User: How does this starting antibody Fv sit on its target, a FimD/PapC C-terminal domain-containing protein from Acinetobacter baumannii?

Target: MPTKNAVVKVKFDVVNGQNILASLKTADQQPLTLGAVIYNADKKNIGLVGLDGSAYITGAKPQETLVAKWGDDASEQCHFTLPALQPVNNGYAEAELNCVQ

Starting design: VH: QVQLKQSGAELVRPGASVKLSCKASGYTFTGYTINWLKKRPGQGLEWIARINLYNGKTYYNENFKDKATLTAEKSSSNVYMQLSSLTSEDSAVYFCARLPLFYLPSDLFAMDVWGTGTTVTVSS VL: DIVMTQSQKFMSTSGGDRVSITCKTSQNVGKYVAWFQQKPGQSPKLLIYSASNRYTGVSDRFTGSGSGTEFIFTISYAQSEDLADYFCHQDLSRPLTFGAGTKLELK

Co-folded model of the target and the binder:
């Protein structure tokens, strides 16, 4: 006979966000500074800006506002808000975003 | 309960050095910079320097880079400012104030908490 | 350096009137301006941040406005407890700079 009680246990793995390959630009359409660090709302490092404003961001939540930071002055930080995340394709989403001050 | 407590008044001679302290309590110390400011009567506040309490990096106003030195002691949540080669122009009230490390549009970004000030008097 | 200019060194009130203080900046600072109150023997107290946001616990009689290079701080109904120095501050970039202050006095 089937062991029905064995299938009742539900294990939930919380999806902690998605991985995003972002292209980040300033208001004047320049690529964001090489080496800027990306932080989530909990102030954890979740990415780094590489060449041409590119950044691989891990564990981001949909519509989350993130900070890119290359110094401690307000003029050395900017923020951007993620769009609604698309379905995961090959483990990441892609976005082009303006980082505003 | 969030506080910055500053050390007491200092009476010192010209040419001496003094070390002022600023002790933080009631918040996560490493989430902020500590900034030091000078106030003389009839003059506006002058920003002296800041220290990033997460990574220890310091920045100085060019006008104070040969006058002030900032250090921090994370284990006791203390920041120190040493003023060297004191002259009468250094007689002032010195404040410490915190500023958040992160600008988020939904959060406060301002010097919201100040120490009570330390009066330094340089007299011959 | 970004120069913060408060053209009024002193302002007078009879009580109950509206007082406005202007701060002009030598460079565009966006909304990165705060307003502070300081009474004799006390540390500065934050009133307004980001040009127009009232700090927690600050009376709604205090308002701020402006962006870019011109900022205005207003007390809508001045009271005796408001007699103090008021100064603007930019927190956009180092060196951080302050206005010289405006002293609100009783007529």
């Amino acid at each position: 006979m089937p062991t029905k009680n064995a299938v009742v246990k539900v294990k939930f793995d919380v999806v902690n966000g998605q991985n995003i390959l972002a292209s980040l630009k300033t208001a004047d359409q320049q690529p964001l500074t090489l080496g800027a660090v990306i932080y989530n709302a909990d102030k954890k490092n979740i990415g780094l800006v590489g060449l041409d404003g590119s950044a691989y961001i891990t564990g981001a939540k949909p519509q989350e506002t993130l900070v890119a930071k290359w110094g401690d002055d307000a003029s050395e930080q900017c923020h951007f808000t993620l769009p609604a995340l698309q379905p995961v394709n090959n483990g990441y989403a892609e976005a082009e975003l303006n980082c505003v001050q | 309960q969030v506080q910055l407590k500053q050390s007491g008044a200092e009476l010192v001679r010209p040419g001496a050095s003094v070390k002022l302290s600023c002790k933080a309590s009631g918040y996560t110390f490493t989430g902020y910079t500590i900034n030091w400011l000078k106030k003389r009567p009839g003059q506006g506040l002058e920003w002296i320097a800041r220290i990033n309490l997460y990574n220890g990096k310091t920045y100085y106003n060019e006008n104070f880079k040969d006058k002030a030195t900032l250090t921090a002691e994370k284990s006791s949540s203390n920041v120190y400012m040493q003023l060297s080669s004191l002259t009468s122009e250094d007689s002032a009230v010195y404040f410490c104030a915190r500023l958040p490390l992160f600008y988020l549009p939904s959060d406060l970004f301002a010097m919201d908490v100040w120490g009570t000030g330390t009066t330094v008097t340089v007299s011959s | 350096d970004i120069v913060m200019t408060q053209s009024q060194k002193f302002m007078s009130t009879s009580g109950g009137d509206r007082v406005s203080i202007t701060c002009k900046t030598s460079q565009n600072v966006g909304k990165y301006v705060a307003w502070f109150q300081q009474k004799p023997g006390q540390s500065p107290k934050l009133l307004i941040y980001s040009a127009s946001n009232r700090y927690t616990g600050v009376s709604d009689r205090f308002t701020g406005s402006g962006s870019g290079t011109e900022f205005i701080f207003t007390i809508s109904y001045a009271q005796s407890e408001d007699l103090a120095d008021y100064f603007c501050h930019q927190d956009l970039s180092r060196p951080l700079t302050f206005g010289a202050g405006t002293k609100l006095e009783l007529k």

Model: With each chain numbered sequentially, heavy-chain CDR-H3 lies across the target's strands at Y39, V67, K69, Q77 and H79. Heavy-chain R50 and N52 and light-chain L92 and R94 engage the target's acidic loop, D72 to E76. All structures and outcomes here are computed predictions, not laboratory measurements.

User: With that as the template, what do heavy-chain L to P at position 101 and light-chain S to Q at position 93 do?

Model: The variant is predicted to bind much worse, with no reliable pose. L101's backbone hydrogen-bonds to target K69 and Q77, which proline may disrupt; S93 only grazes the target.

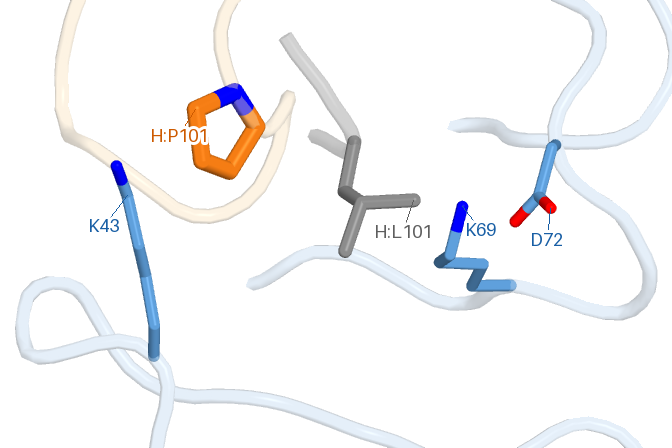
Heavy-chain L to P at position 101, overlaid on the template's pose near K43, K69 and D72, with old side chains gray, new orange and target residues blue. Dashes in these pictures mark polar contacts in a single prediction; the text goes by what most predictions agree on, which may be fewer bonds.

User: And heavy-chain L to N at position 101 with F to P at position 102?

Model: Predicted binding is greatly reduced. F102 rests against target Y39, K43 and K69 in the template, but without a dependable new pose, neither mutation can be singled out.

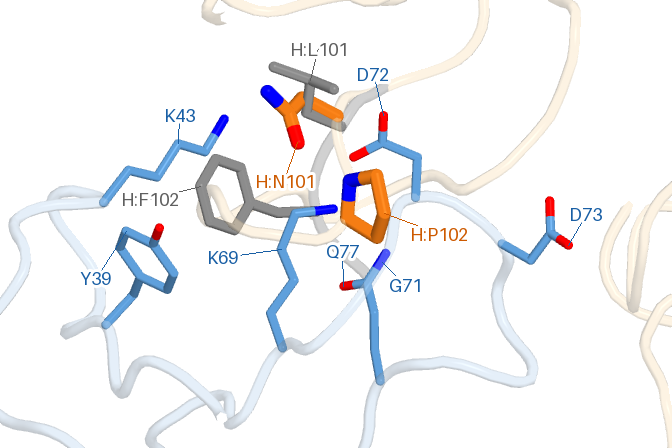
Asparagine 101 and proline 102 overlaid near target Y39, K43 and K69.

User: What about heavy-chain T to H at position 33 and N to R at position 52?

Model: This is predicted to be very damaging, leaving the pose uncertain. N52 hydrogen-bonds to target D72 and T33 skims it, so larger residues may crowd that spot.

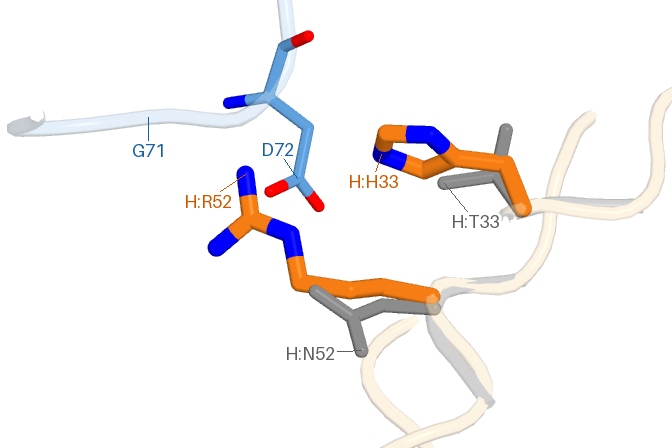
Histidine 33 and arginine 52 overlaid near target G71 and D72.

User: Heavy-chain N to L at position 55, with F to P at position 102?

Model: The pair is expected to reduce affinity sharply, and no clear pose emerges. F102's ring is lost, while N55 has no stable contact to lose, so the cause remains unsettled.

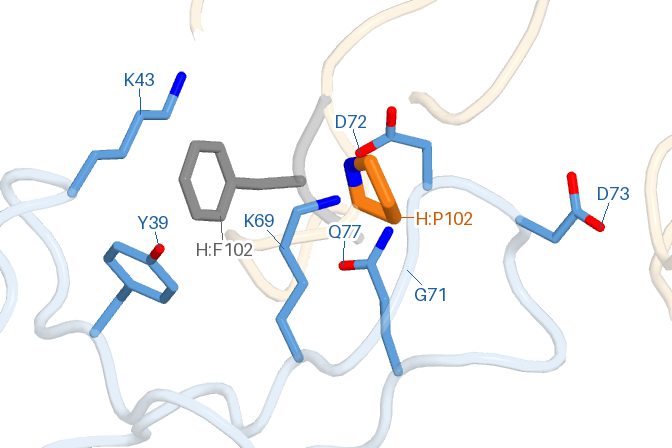
Proline 102 overlaid near target Y39, K43 and K69.

User: Suppose heavy-chain Y to K at position 103 accompanies light-chain R to K at position 94?

Model: Predicted binding is essentially unchanged, but the pose differs. K103 loses tyrosine's contacts with target Q77 and H79, and K94 pairs with target D52 instead of D73 and E76. Lysine therefore isn't shown to be an equivalent replacement, and the template stays.

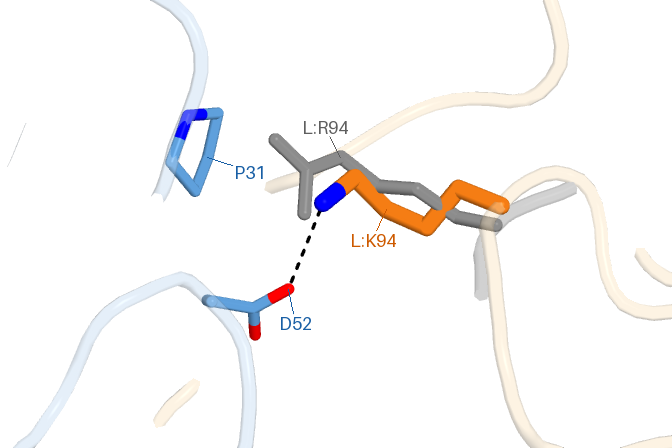
Light-chain lysine 94 near target P31 and D52, with the old binder overlaid on the new pose.

User: How about heavy-chain R to Y at position 50 and light-chain S to Y at position 93?

Model: It is predicted to bind far worse, with no trustworthy pose. Tyrosine cannot reproduce R50's salt bridge to target D73, and it adds bulk at 93 beside the same loop.

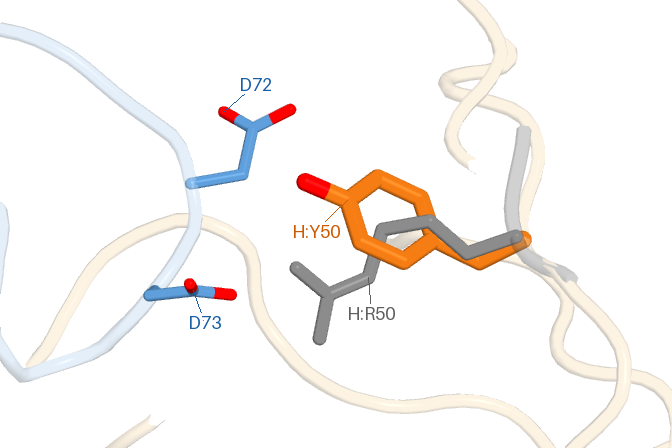
Tyrosine 50 overlaid near target D72 and D73.

User: Heavy-chain N to R at position 52, with P to Q at position 105?

Model: Predicted binding is severely reduced and the pose unresolved. P105's packing against target T65 and H79 is at stake, as is N52's bond to D72. Arginine again may be too long, despite its complementary charge.

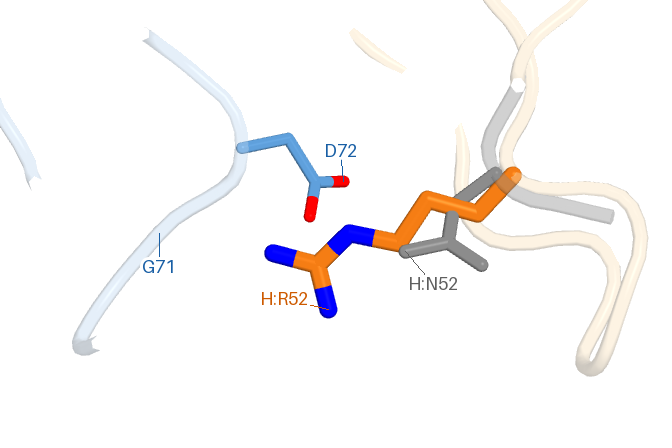
Arginine 52 overlaid near target G71 and D72.

User: What of heavy-chain R to Y at position 50 with light-chain R to E at position 94?

Model: They are predicted to be highly damaging, yielding no convincing pose. Both arginines pair with target D73, and glutamate would probably repel D73 and E76.

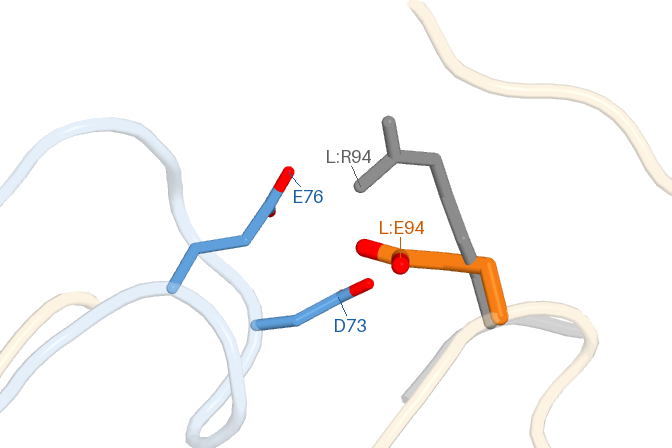
Light-chain glutamate 94 overlaid near target D73 and E76.

User: And heavy-chain L to F at position 104 with light-chain R to S at position 94?

Model: This step is predicted to bind better and becomes the template. L104 packs against target V67; phenylalanine also reaches N40, A41 and L66, plausibly covering the surface more fully. S94 gives up arginine's salt bridges but hydrogen-bonds to D73, while heavy-chain R50 gains a salt bridge to D72.

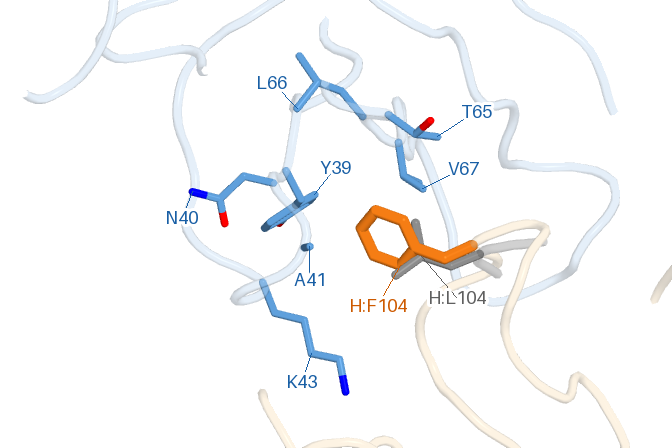
Phenylalanine 104 beside target N40, A41, L66 and V67.

User: What follows from heavy-chain R to K at position 50 and light-chain S to R at position 94?

Model: They are expected to enhance affinity and are carried forward. K50 keeps the salt bridge to target D73 and trades the one to D72 for a hydrogen bond to its backbone. R94 regains D73 and E76 as charge partners, and heavy-chain Y59 now packs against and hydrogen-bonds to D72.

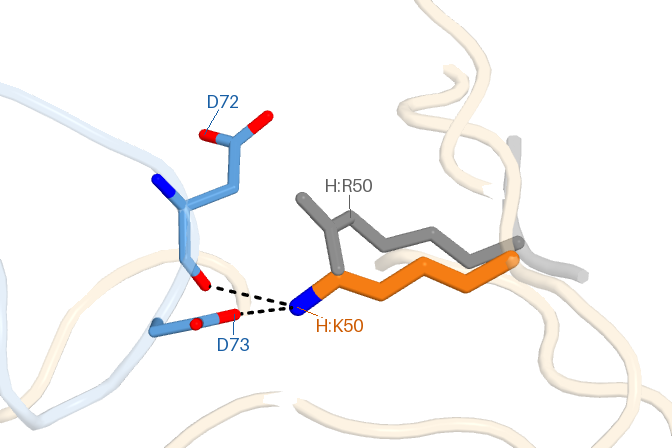
Lysine 50 beside target D72 and D73.

User: Heavy-chain F to P at position 102, with L to D at position 108?

Model: Predicted binding is improved, making this the template. P102 nestles against target D72, A74 and Q77, its backbone bonding to K69. Heavy-chain Y103 takes over packing on Y39 and K43, while L101 loses its bond to Q77 and packs on D72. Position 108 has no lasting contact either way. Proline 102 appeared in two poor variants earlier, so its effect seems to depend on the accompanying residues.

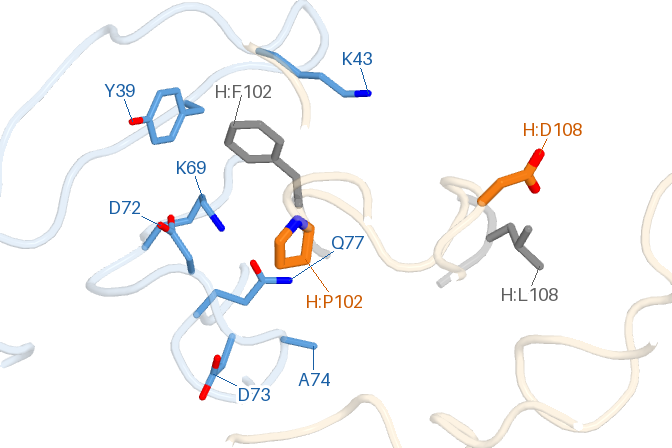
Proline 102 and aspartate 108, shown with target K69, D72, A74 and Q77.

User: What about heavy-chain Y to F at position 59 and F to Y at position 104?

Model: The variant is predicted to bind much worse. Without its hydroxyl, residue 59 loses its bond to target D72 and scarcely reaches it. Y104 keeps V67 and H79 but leaves N40, A41, T65 and L66. Either hydroxyl change could be responsible.

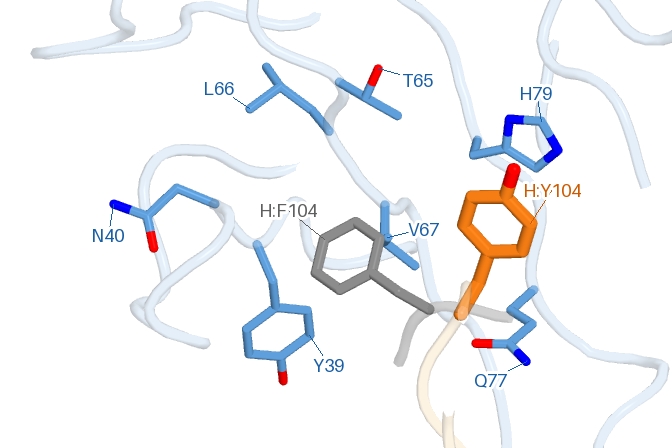
Tyrosine 104 beside target V67, Q77 and H79.

User: Heavy-chain P to T at position 102 and F to G at position 104?

Model: Predicted binding is reduced. T102 hydrogen-bonds to target K69 and Q77 but lacks proline's packing. G104 offers only a backbone bond to Q77, and Y103 loses its bonds to Q77 and H79. New polar contacts apparently cannot replace the buried surface.

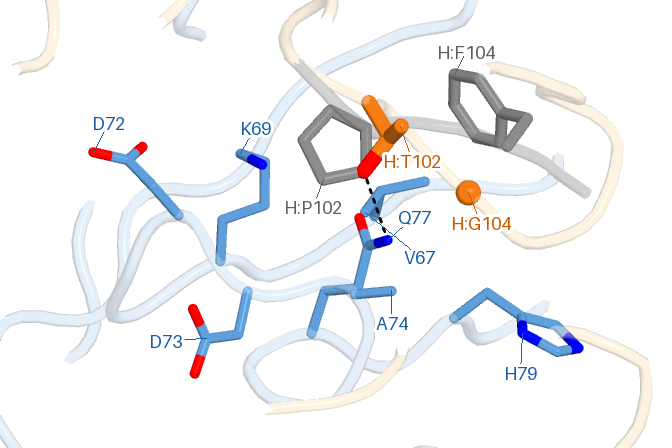
Threonine 102 and glycine 104 near target V67, K69 and Q77.

User: And heavy-chain P to V at position 102 with light-chain D to E at position 91?

Model: This is expected to reduce affinity. V102 leaves target D72 and A74 for Y39, K43, V67 and K69, seemingly displacing Y103 from Y39 and K43. Residue 91 only brushes A74 in either form.

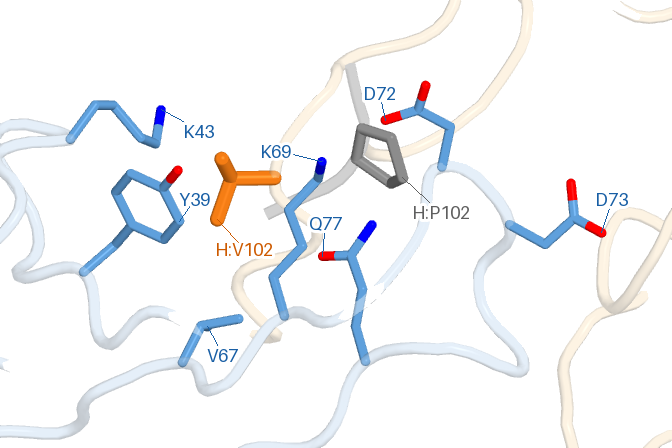
Valine 102 beside target Y39, K43, V67 and K69.

User: How do heavy-chain F to L at position 109 and light-chain S to G at position 93 fare?

Model: They are predicted to be damaging. Leucine hardly reaches target A74, where F109 packs, and heavy-chain K50 loses its bond to D72's backbone. Residue 93 stays marginal, though glycine might loosen its loop.

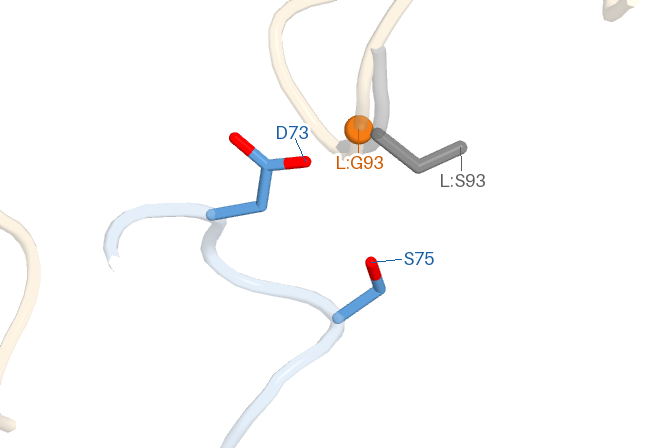
Light-chain glycine 93 near target D73 and S75.

User: Heavy-chain F to M at position 104, with light-chain L to R at position 92?

Model: The pair is predicted to bind worse. Methionine misses target N40 and H79, while R92 keeps leucine's backbone bonds but loses its packing on A74. Heavy-chain D107's salt bridge to K43 and K50's bond to D72 also disappear.

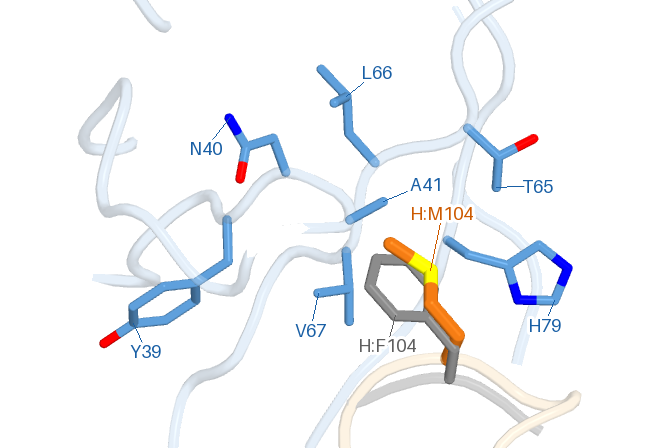
Methionine 104 beside target A41, T65, L66 and V67.

User: What about heavy-chain K to D at position 50 and light-chain L to D at position 92?

Model: Predicted binding is drastically reduced, with no credible pose. Aspartates replace the lysine paired with target D73 and the leucine against A74 and S75, so repulsion from the acidic loop is likely.

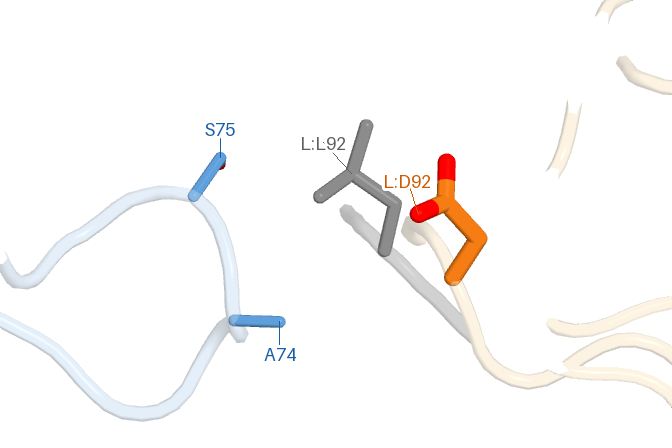
Light-chain aspartate 92 overlaid near target A74 and S75.

User: And heavy-chain P to R at position 105 with light-chain L to P at position 92?

Model: This is predicted to be strongly damaging, and the pose is indeterminate. P105 rests on target H79, and L92 pairs backbone to backbone with A74 and S75, an arrangement proline could distort.

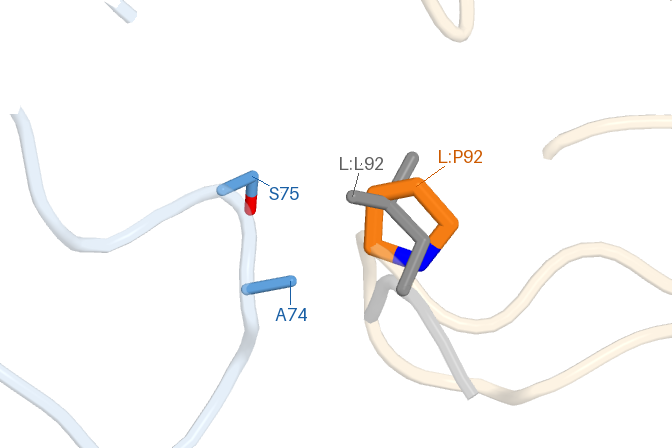
Light-chain proline 92 overlaid near target A74 and S75.

User: Which design comes out best?

Model: The template with heavy-chain K50, P102, F104 and D108 and the original light chain. It is predicted to bind far better than the start, with a confidently modelled interface.

Final design: VH: QVQLKQSGAELVRPGASVKLSCKASGYTFTGYTINWLKKRPGQGLEWIAKINLYNGKTYYNENFKDKATLTAEKSSSNVYMQLSSLTSEDSAVYFCARLPLPYFPSDDFAMDVWGTGTTVTVSS VL: DIVMTQSQKFMSTSGGDRVSITCKTSQNVGKYVAWFQQKPGQSPKLLIYSASNRYTGVSDRFTGSGSGTEFIFTISYAQSEDLADYFCHQDLSRPLTFGAGTKLELK

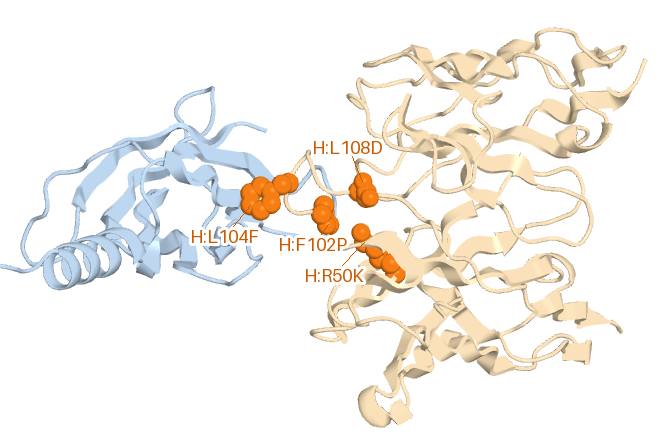
The final complex, target pale blue and binder pale orange, with side chains that differ from the start as orange spheres.

User: What does this target want from a binder?

Model: At the target's acidic loop, the predictions favor positive charges at heavy-chain 50 and light-chain 94 facing D73, and hydrogen-bonding heavy-chain N52 and Y59 at D72. Around A74 they favor nonpolar packing from heavy-chain F109 and light-chain L92, with the latter's backbone free to pair.

Across the strands, they favor heavy-chain Y103 over Y39 and K43, phenylalanine at 104 over L66 and V67, and P105 against H79. Compact P102 suits this arrangement, and D107 complements target K43.

They disfavor acidic residues facing the loop, arginine at heavy-chain 52, tyrosine at heavy-chain 50, and proline at backbone-bonding heavy-chain 101 or light-chain 92. Because mutations come in pairs, each single-residue preference remains an inference.